# Designing a minibinder against a bacterial ThuA-like domain

The target is a bacterial ThuA-like domain-containing protein, and the binder is a 90-residue miniprotein.

Target sequence: MDRSGVSAYNDEHTHWPWFVQFLGGAVFFGNEWPPLRARLIVDDRAHPVTKHLAATLSSPDNEWYIWKPSPRLNKDVQVLLTLDLSNYPIGLKDTITSGDLPVVWTNARYHMLYMNMGHGDKIFTNKEQNQIFENAVLWLGASASGEKTKGKC

Starting binder: GELRFRDADGRTVVIELDDDVVVSEPVPLSPLLELARRIAAEHGVQNIILGPDDDYVYIAFIDDPARGRIAAALAVDVATRTVVGVYRRR

In silico complex, binder last:
């Protein structure tokens, strides 16, 4: 076999159950090599994190991860960006086991965001992804004042 | 140090960092992207998790997606627009 493909992780002793729960039930299955650019689909253009985006964007090179099962199956998960499988290198399309490759999502149980769109510093090399990061910090940092509830006894 | 993540039920999960974690001084928020880019490059990581705890937003750089191993983290005080902690694994 002389093609790039998915490396699979079969050692159940290396998975941390808390991290799987934090990610919304997503279990890391493997990654694509070599790193490749891809088109991403914006699943929700109304969300505060993604409201600046068009319907698609181009990513930098990334080792695209495969999750088995997909976090999208979890009702508490909202997927914000997904890999566009129609625009993908031969091999990865054939090895994607769920037919679904989320790359940015939230999990309402933890009020969190996960993102994976560029190896090393590459995730911070385009304007659209940098805005996602900044919007995520602001979205997650919103808080209510606690002083209103403590003022009367 | 510790990183704390709160779930929707109010439970807190605590992740301890190794003893050799270096804590940095507070800096303004405006260089956050450059700092995050430098940290991601230093550790060769592509997994980023963001989540709040009390007054801060934590940004964790994960180098092992199976184990959720944190290689580095940033703490951001959004109200003061300040990066209040930089944490690195040795």
């Amino acid at each position: 076999m002389d093609r790039s493909g998915v490396s699979a992780y079969n050692d159940e002793h290396t998975h941390w159950p808390w991290f799987v729960q934090f990610l919304g039930g997503a279990v890391f299955f493997g990654n694509e090599w070599p790193p490749l650019r891809a088109r991403l689909i914006v699943d929700d253009r109304a969300h505060p994190v993604t409201k600046h985006l068009a319907a698609t964007l181009s990513s930098p090179d990334n080792e695209w991860y495969i999750w088995k099962p997909s976090p999208r199956l979890n009702k508490d998960v909202q997927v914000l960006l997904t890999l566009d499988l129609s625009n993908y290198p031969i091999g990865l399309k054939d090895t994607i086991t769920s037919g679904d490759l989320p790359v940015v999502w939230t999990n309402a149980r933890y009020h969190m965001l996960y993102m994976n769109m560029g190896h090393g510093d590459k995730i911070f090399t385009n304007k659209e992804q940098n805005q996602i990061f900044e919007n995520a910090v602001l979205w997650l940092g919103a808080s209510a004042s606690g002083e209103k509830t403590k003022g009367k006894c | 140090g510790e990183l704390r993540f709160r779930d929707a039920d109010g439970r807190t999960v605590v992740i301890e960092l190794d003893d050799d974690v270096v804590v940095s001084e507070p800096v303004p928020l405006s260089p956050l992207l450059e700092l995050a880019r430098r940290i991601a490059a230093e550790h060769g990581v592509q997994n980023i998790i963001l989540g709040p705890d009390d007054d801060y937003v934590y940004i964790a750089f994960i180098d092992d997606p199976a184990r959720g191993r944190i290689a580095a983290a940033l703490a951001v005080d959004v109200a003061t627009r300040t990066v209040v902690g930089v944490y690195r694994r040795r």

The site centers on a target strand, Met112 to Asn116, flanked by aromatic residues including Trp18, Phe22, Phe124 and Phe133. The starting binder pairs its third strand with that strand and lays a helix alongside. All structures and binding outcomes here are computational estimates, and none has been measured.

## Round 1

Consider Asp7Thr/Gly68Tyr, which is predicted to leave binding about the same. Thr7 rests on target Tyr110 as aspartate did. Tyr68 adds packing against target Trp16, Trp18 and Phe19, but binder Ala66 loses its backbone hydrogen bond to Trp16, so the changes may cancel. The starting design remains the current lead.

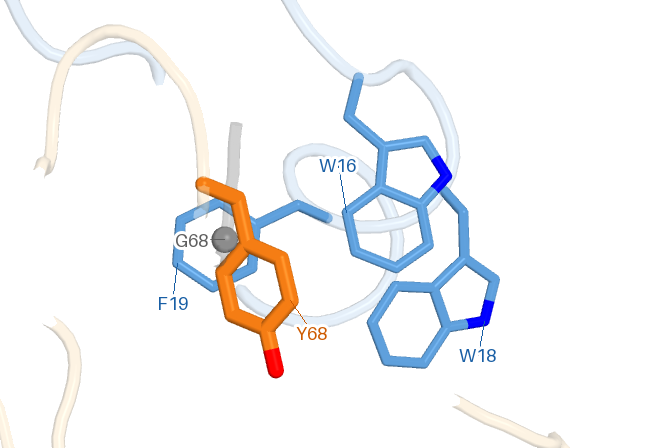
Gly68Tyr beside target Trp16, Trp18 and Phe19, with the old side chain gray, the new one orange and target residues blue. The close-ups each come from a single predicted structure, whose polar contacts are dashed; only those that persist from model to model count as bonds in the text.

## Round 2

For predicted binding, Ile48Val/Gly51Arg is roughly neutral, and the lead stands. In the binder's third strand, Ile48 makes a backbone hydrogen bond to target Met115 and packs against Ile123 and Phe124; the shorter valine loses these contacts. Arg51, like glycine, only grazes the target. The contacts do not explain why the loss is tolerated.

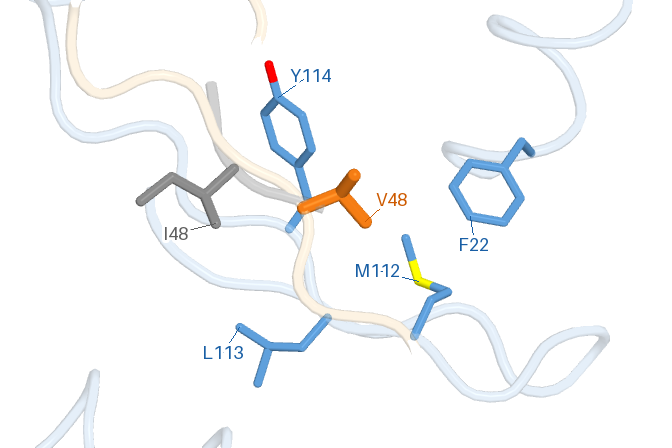
Ile48Val near target Phe22, Leu113 and Tyr114, with the old binder laid onto the new pose.

## Round 3

Ala40His/Arg81Leu against the current lead: the predicted advantage goes to the lead. Helix residue Ala40 fits against target Asp121 and Phe124, whereas histidine reaches toward His119 and Gly120. Leu81 gains contact with target Leu138, but binder Arg37 loses its salt bridge to Asp121. The larger residue at 40 may crowd the helix.

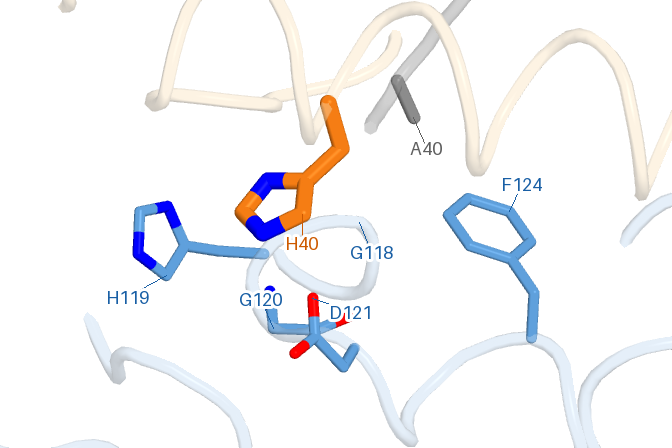
Ala40His near target His119, Gly120, Asp121 and Phe124.

## Round 4

In the Asn47Ala/Pro65Val variant, recognition of the target is predicted to improve. Strand residue 47 gives up hydrogen bonds to target Tyr65, Tyr114 and Asn116, keeping its packing on Tyr114. The loop valine adds target Trp67 to proline's contacts with Phe28 and Tyr65. Buried polar groups must shed water, so nonpolar packing may be the better bargain here, though neither substitution is tested alone. Both are carried forward.

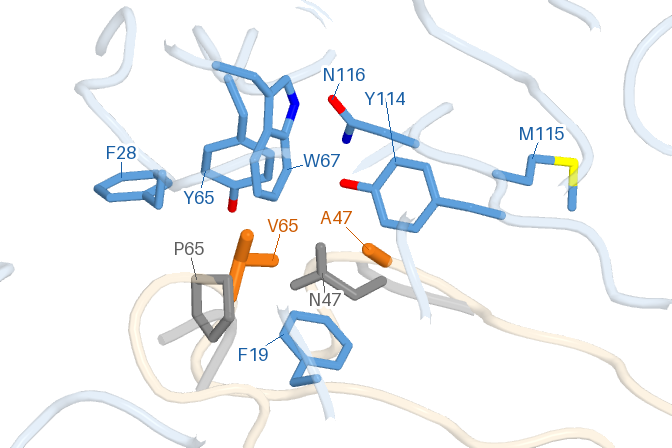
Asn47Ala and Pro65Val among target Phe28, Tyr65, Trp67, Tyr114 and Asn116.

## Round 5

Consider Gly44Leu/Gln46Asn/Asp54Glu, which is expected to make little difference to binding. Leu44 now leans on target His119. Asn46 keeps glutamine's hydrogen bond to target Tyr65 and pairs its backbone with Met117 and Gly118, while Glu54 stays peripheral. Binder Ile48 trades packing on target Phe124 for Met115. With no net gain, the lead is unchanged.

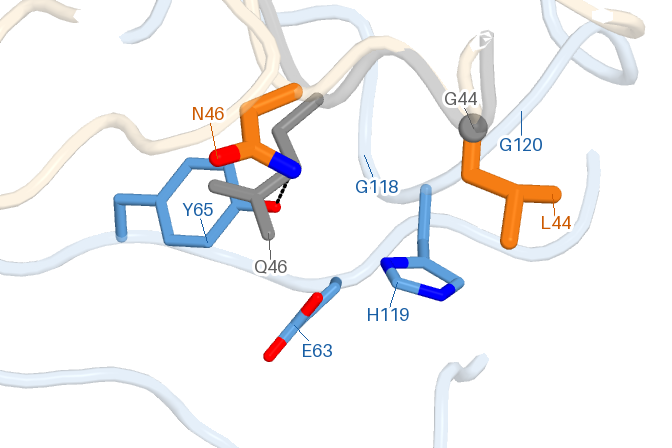
Gly44Leu and Gln46Asn near target Tyr65, Gly118 and His119.

## Round 6

For modelled binding, Gln46Met/Ala66Arg/Val76Ile is about neutral and is not kept. Met46 loses the hydrogen bond to target Tyr65 but still packs there and reaches His119, suggesting that the bond is dispensable. Arg66 touches target Tyr9 and Phe28 as alanine did, and position 76 still only brushes Val137.

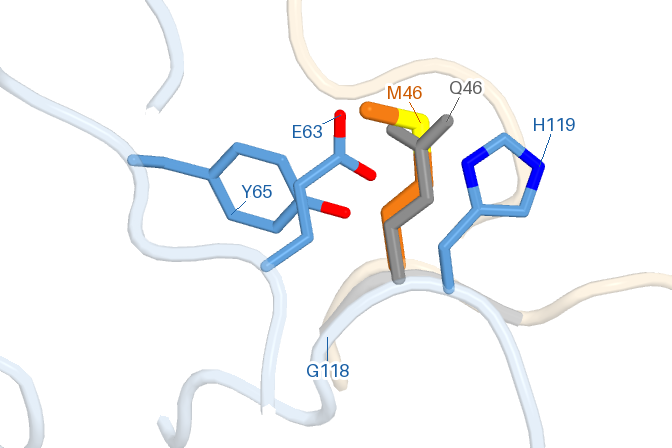
Gln46Met beside target Tyr65, Gly118 and His119.

## Round 7

Set Ala66Asp/Gly68Pro against the current lead, and predicted binding favors the lead. Asp66 gains a backbone hydrogen bond to target His15 but leaves Tyr9, and Pro68 packs against Trp16 and Phe19. Binder Val45 loses its backbone bond to target Gly120. A carboxylate beside aromatics, or a proline in a strand, could be the cost.

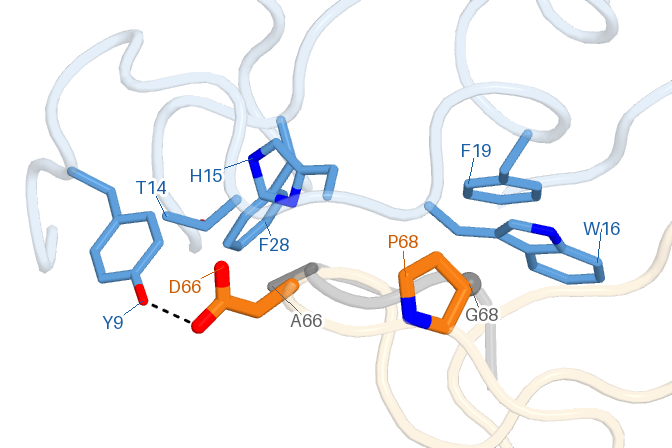
Ala66Asp and Gly68Pro near target Tyr9, His15, Trp16, Phe19 and Phe28.

## Round 8

In the Asp9Gln/Arg37Glu/Val45Tyr variant, predicted recognition is far poorer, so the lead stays. Neutral Gln9 loses the salt bridge to target Arg109. Glu37 still packs on target Phe124 but places negative charge in the region of Asp121. Tyr45 abandons target Gly120 and Ile123 for Met117 through His119. The pose shifts, breaking binder Ile48's backbone bond to Met115, and any of the three could contribute.

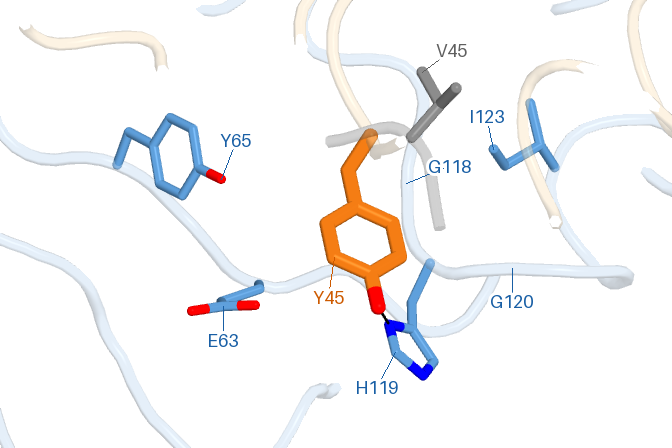
Val45Tyr near target Gly118, His119, Gly120 and Ile123.

## Round 9

Consider Asp9Tyr/Ile49Leu/Arg67Tyr, which is predicted to weaken binding and is dropped. Tyr9 packs against target Arg109 but cannot form the salt bridge. Strand residue Leu49 keeps target Phe22 and Tyr114 while losing Phe19, so isoleucine's shape may fit better. Loop residue Tyr67 adds contact with target His13, apparently too little to compensate.

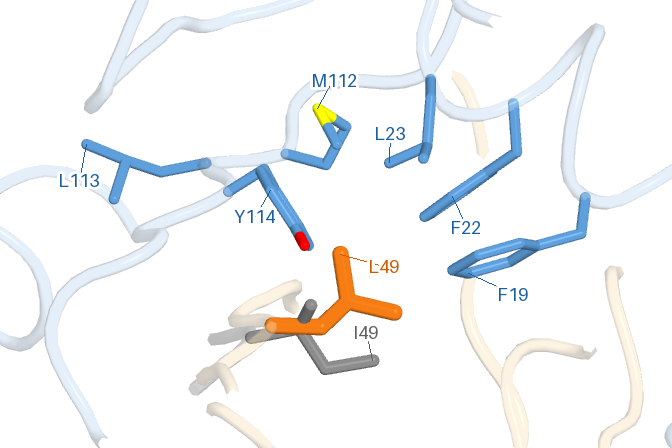
Ile49Leu among target Phe19, Phe22 and Tyr114.

## Round 10

For predicted binding, Val45Ser/Arg67Gly is detrimental, and the lead holds. Ser45 makes hydrogen bonds to the backbone of target Met117, Gly118 and Gly120 but loses valine's packing on Ile123. Gly67 gives up packing on target Thr14. As in round 8, the pose shifts and the bond from binder Ile48 to target Met115 disappears, hinting that Val45 helps align the strand.

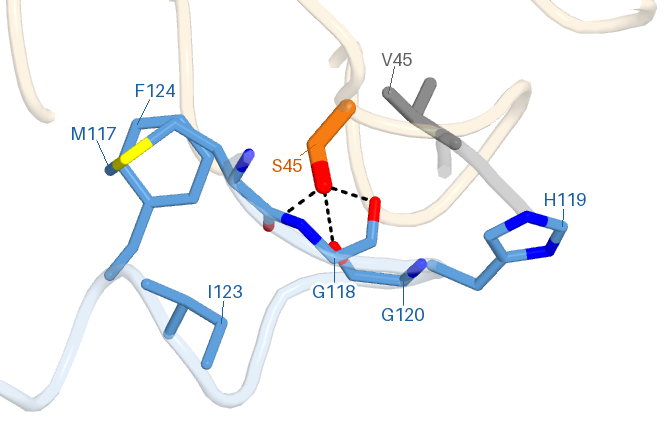
Val45Ser beside target Met117, Gly118, Gly120 and Ile123.

## Round 11

Ile48Glu/Pro52Met against the current lead: the lead has a large predicted advantage. The variant yields no reliable pose, so its contacts cannot be read. In the lead, Ile48 lies against target Phe124, and Pro52 against His111 and Ala144. Burying a charge at 48 is a plausible cause, although the longer Met52 may contribute.

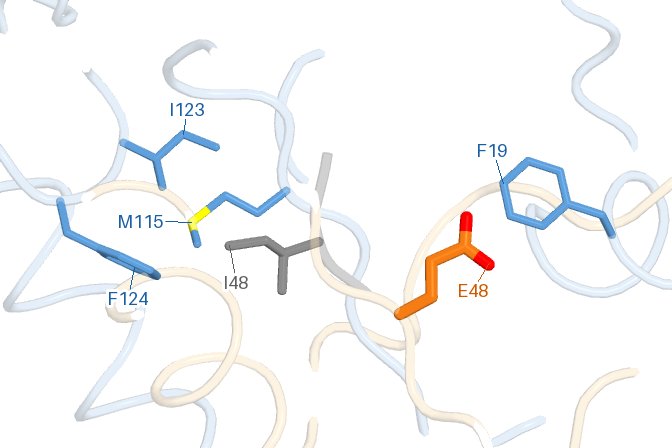
Ile48Glu near target Met115, Ile123 and Phe124, with the variant laid onto the earlier design's pose.

## Round 12

In the Ala40Pro/Leu50Phe/Asp53Thr variant, modelled recognition is poorer, and the lead is retained. Pro40, a likely helix breaker, loses contact with target Ile123. Phe50 packs on target Met112, giving up leucine's backbone bond to Leu113 and packing on Phe133. Thr53 makes no lasting contact, and the pose shifts.

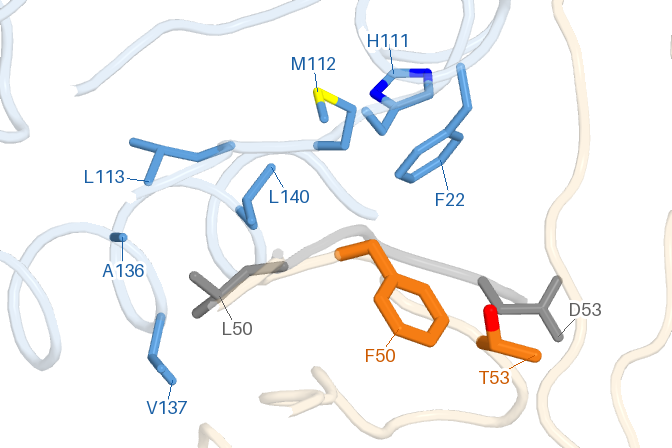
Leu50Phe and Asp53Thr near target His111, Met112, Leu113 and Leu140.

## Round 13

Consider Val21Asp/Leu50Phe, which is expected to worsen binding and is set aside. Phe50 again trades target Leu113 and Phe133 for Met112, while loop position 21 stays off the interface. The repeat suggests that the ring disrupts strand pairing, though Asp21 could affect the binder's fold.

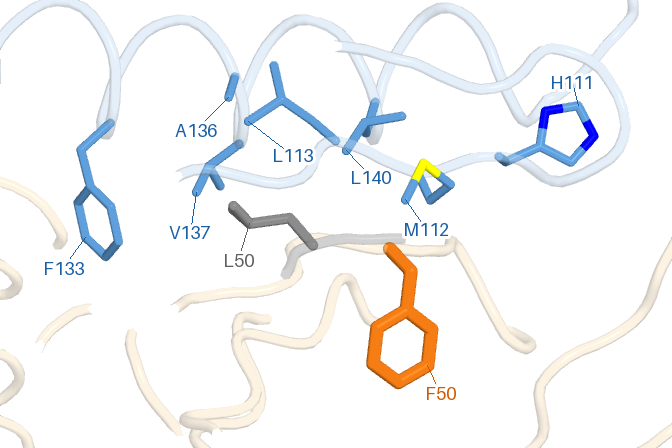
Leu50Phe among target Met112, Leu113 and Phe133.

## Round 14

For predicted binding, Val13His/Ile15Val/Pro52Ser is beneficial and becomes the current lead. In the second strand, His13 keeps valine's packing on target Trp18, adds a hydrogen bond to it and reaches Tyr110. Val15 retains target Trp16 but releases Trp18. Ser52 replaces proline's packing with backbone and side-chain hydrogen bonds to target His111. Unlike proline, serine has a backbone NH, which may extend the strand pairing, but the credit cannot be divided.

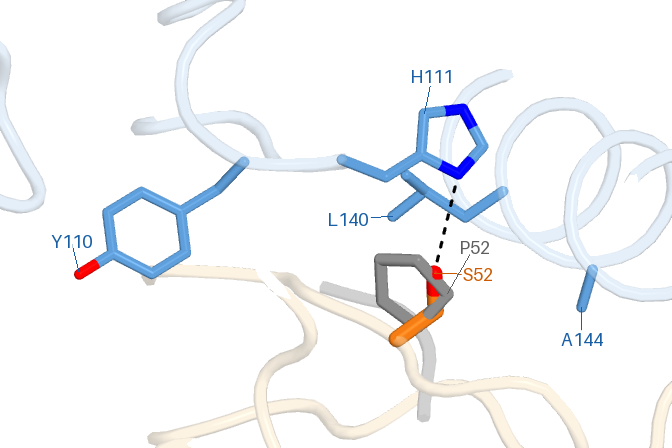
Pro52Ser near target Tyr110, His111, Leu140 and Ala144.

## Round 15

Set Val15Ser/Ala47Tyr against the current lead, and the lead wins on predicted binding. Ser15 still touches target Trp16, with less nonpolar surface. Tyr47 spreads beyond target Tyr114 to Phe19, Tyr65, Trp67 and Asn116, yet binder His13 loses its hydrogen bond to Trp18. The added bulk may disturb the neighboring fit.

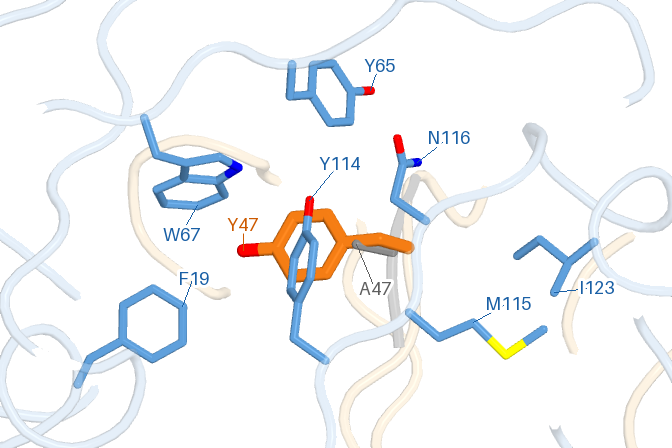
Ala47Tyr among target Phe19, Tyr65, Trp67, Tyr114 and Asn116.

## Round 16

In the Phe5Tyr/Ala8Phe/Gly68Ile variant, predicted recognition is poorer, leaving the lead in place. Tyr5 loses phenylalanine's packing on target Trp18, Phe22 and Tyr110, and Phe8 loses alanine's backbone bond to Arg109. Ile68 packs on target Phe19, but the pose shifts and binder Asp9's salt bridge breaks. The added hydroxyl or bulk may lift this edge away.

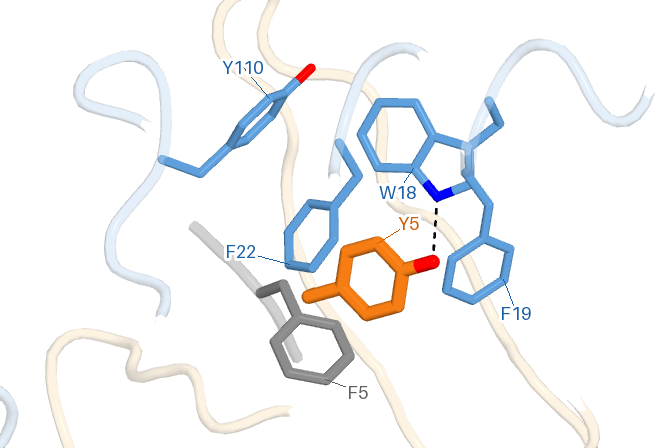
Phe5Tyr near target Trp18, Phe22 and Tyr110.

## What the target wants

The best design comes from round 14 and carries Val13His/Ile15Val/Asn47Ala/Pro52Ser/Pro65Val. It is predicted to bind far better than the start, with a confidently modelled interface.

Final binder: GELRFRDADGRTHVVELDDDVVVSEPVPLSPLLELARRIAAEHGVQAIILGSDDDYVYIAFIDDVARGRIAAALAVDVATRTVVGVYRRR

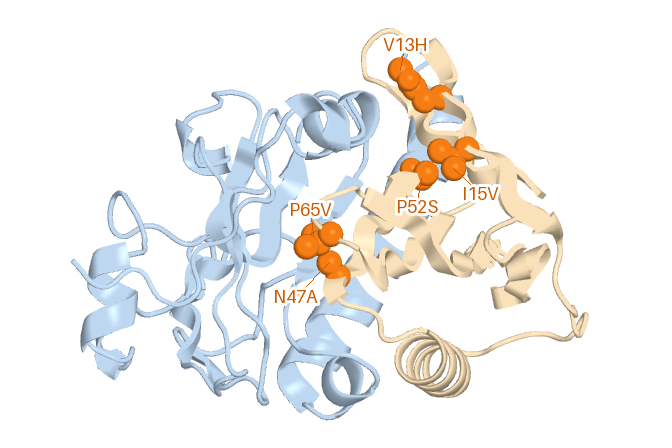
The final complex, with the target pale blue, the binder pale orange and side chains that differ from the start as orange spheres.

The predictions favor continuous backbone pairing, from binder Val45, Ile48, Leu50 and Ser52 to target Gly120, Met115, Leu113 and His111. Along this stretch they favor aliphatic side chains at 45 and 48 to 50, alanine at 47 and a small hydrogen-bonding residue at 52. Position 46 tolerates polar and nonpolar alternatives.

On one flank, the binder's helix covers target Phe124 and Phe133 with Leu32, Leu33, Ala36 and a small Ala40, while Arg37 lies by Asp121. On the other, binder Phe5 and His13 meet target Trp18 and Tyr110, Asp9 pairs with Arg109, and nonpolar Val65 sits against Phe28, Tyr65 and Trp67.

Although these substitutions all come in combinations, the predictions argue against charge at binder position 48, aromatic bulk at 47 or 50, histidine or proline at 40, and replacing Val45 or Asp9. Above all, they disfavor extra contacts that come at the cost of the strand pairing.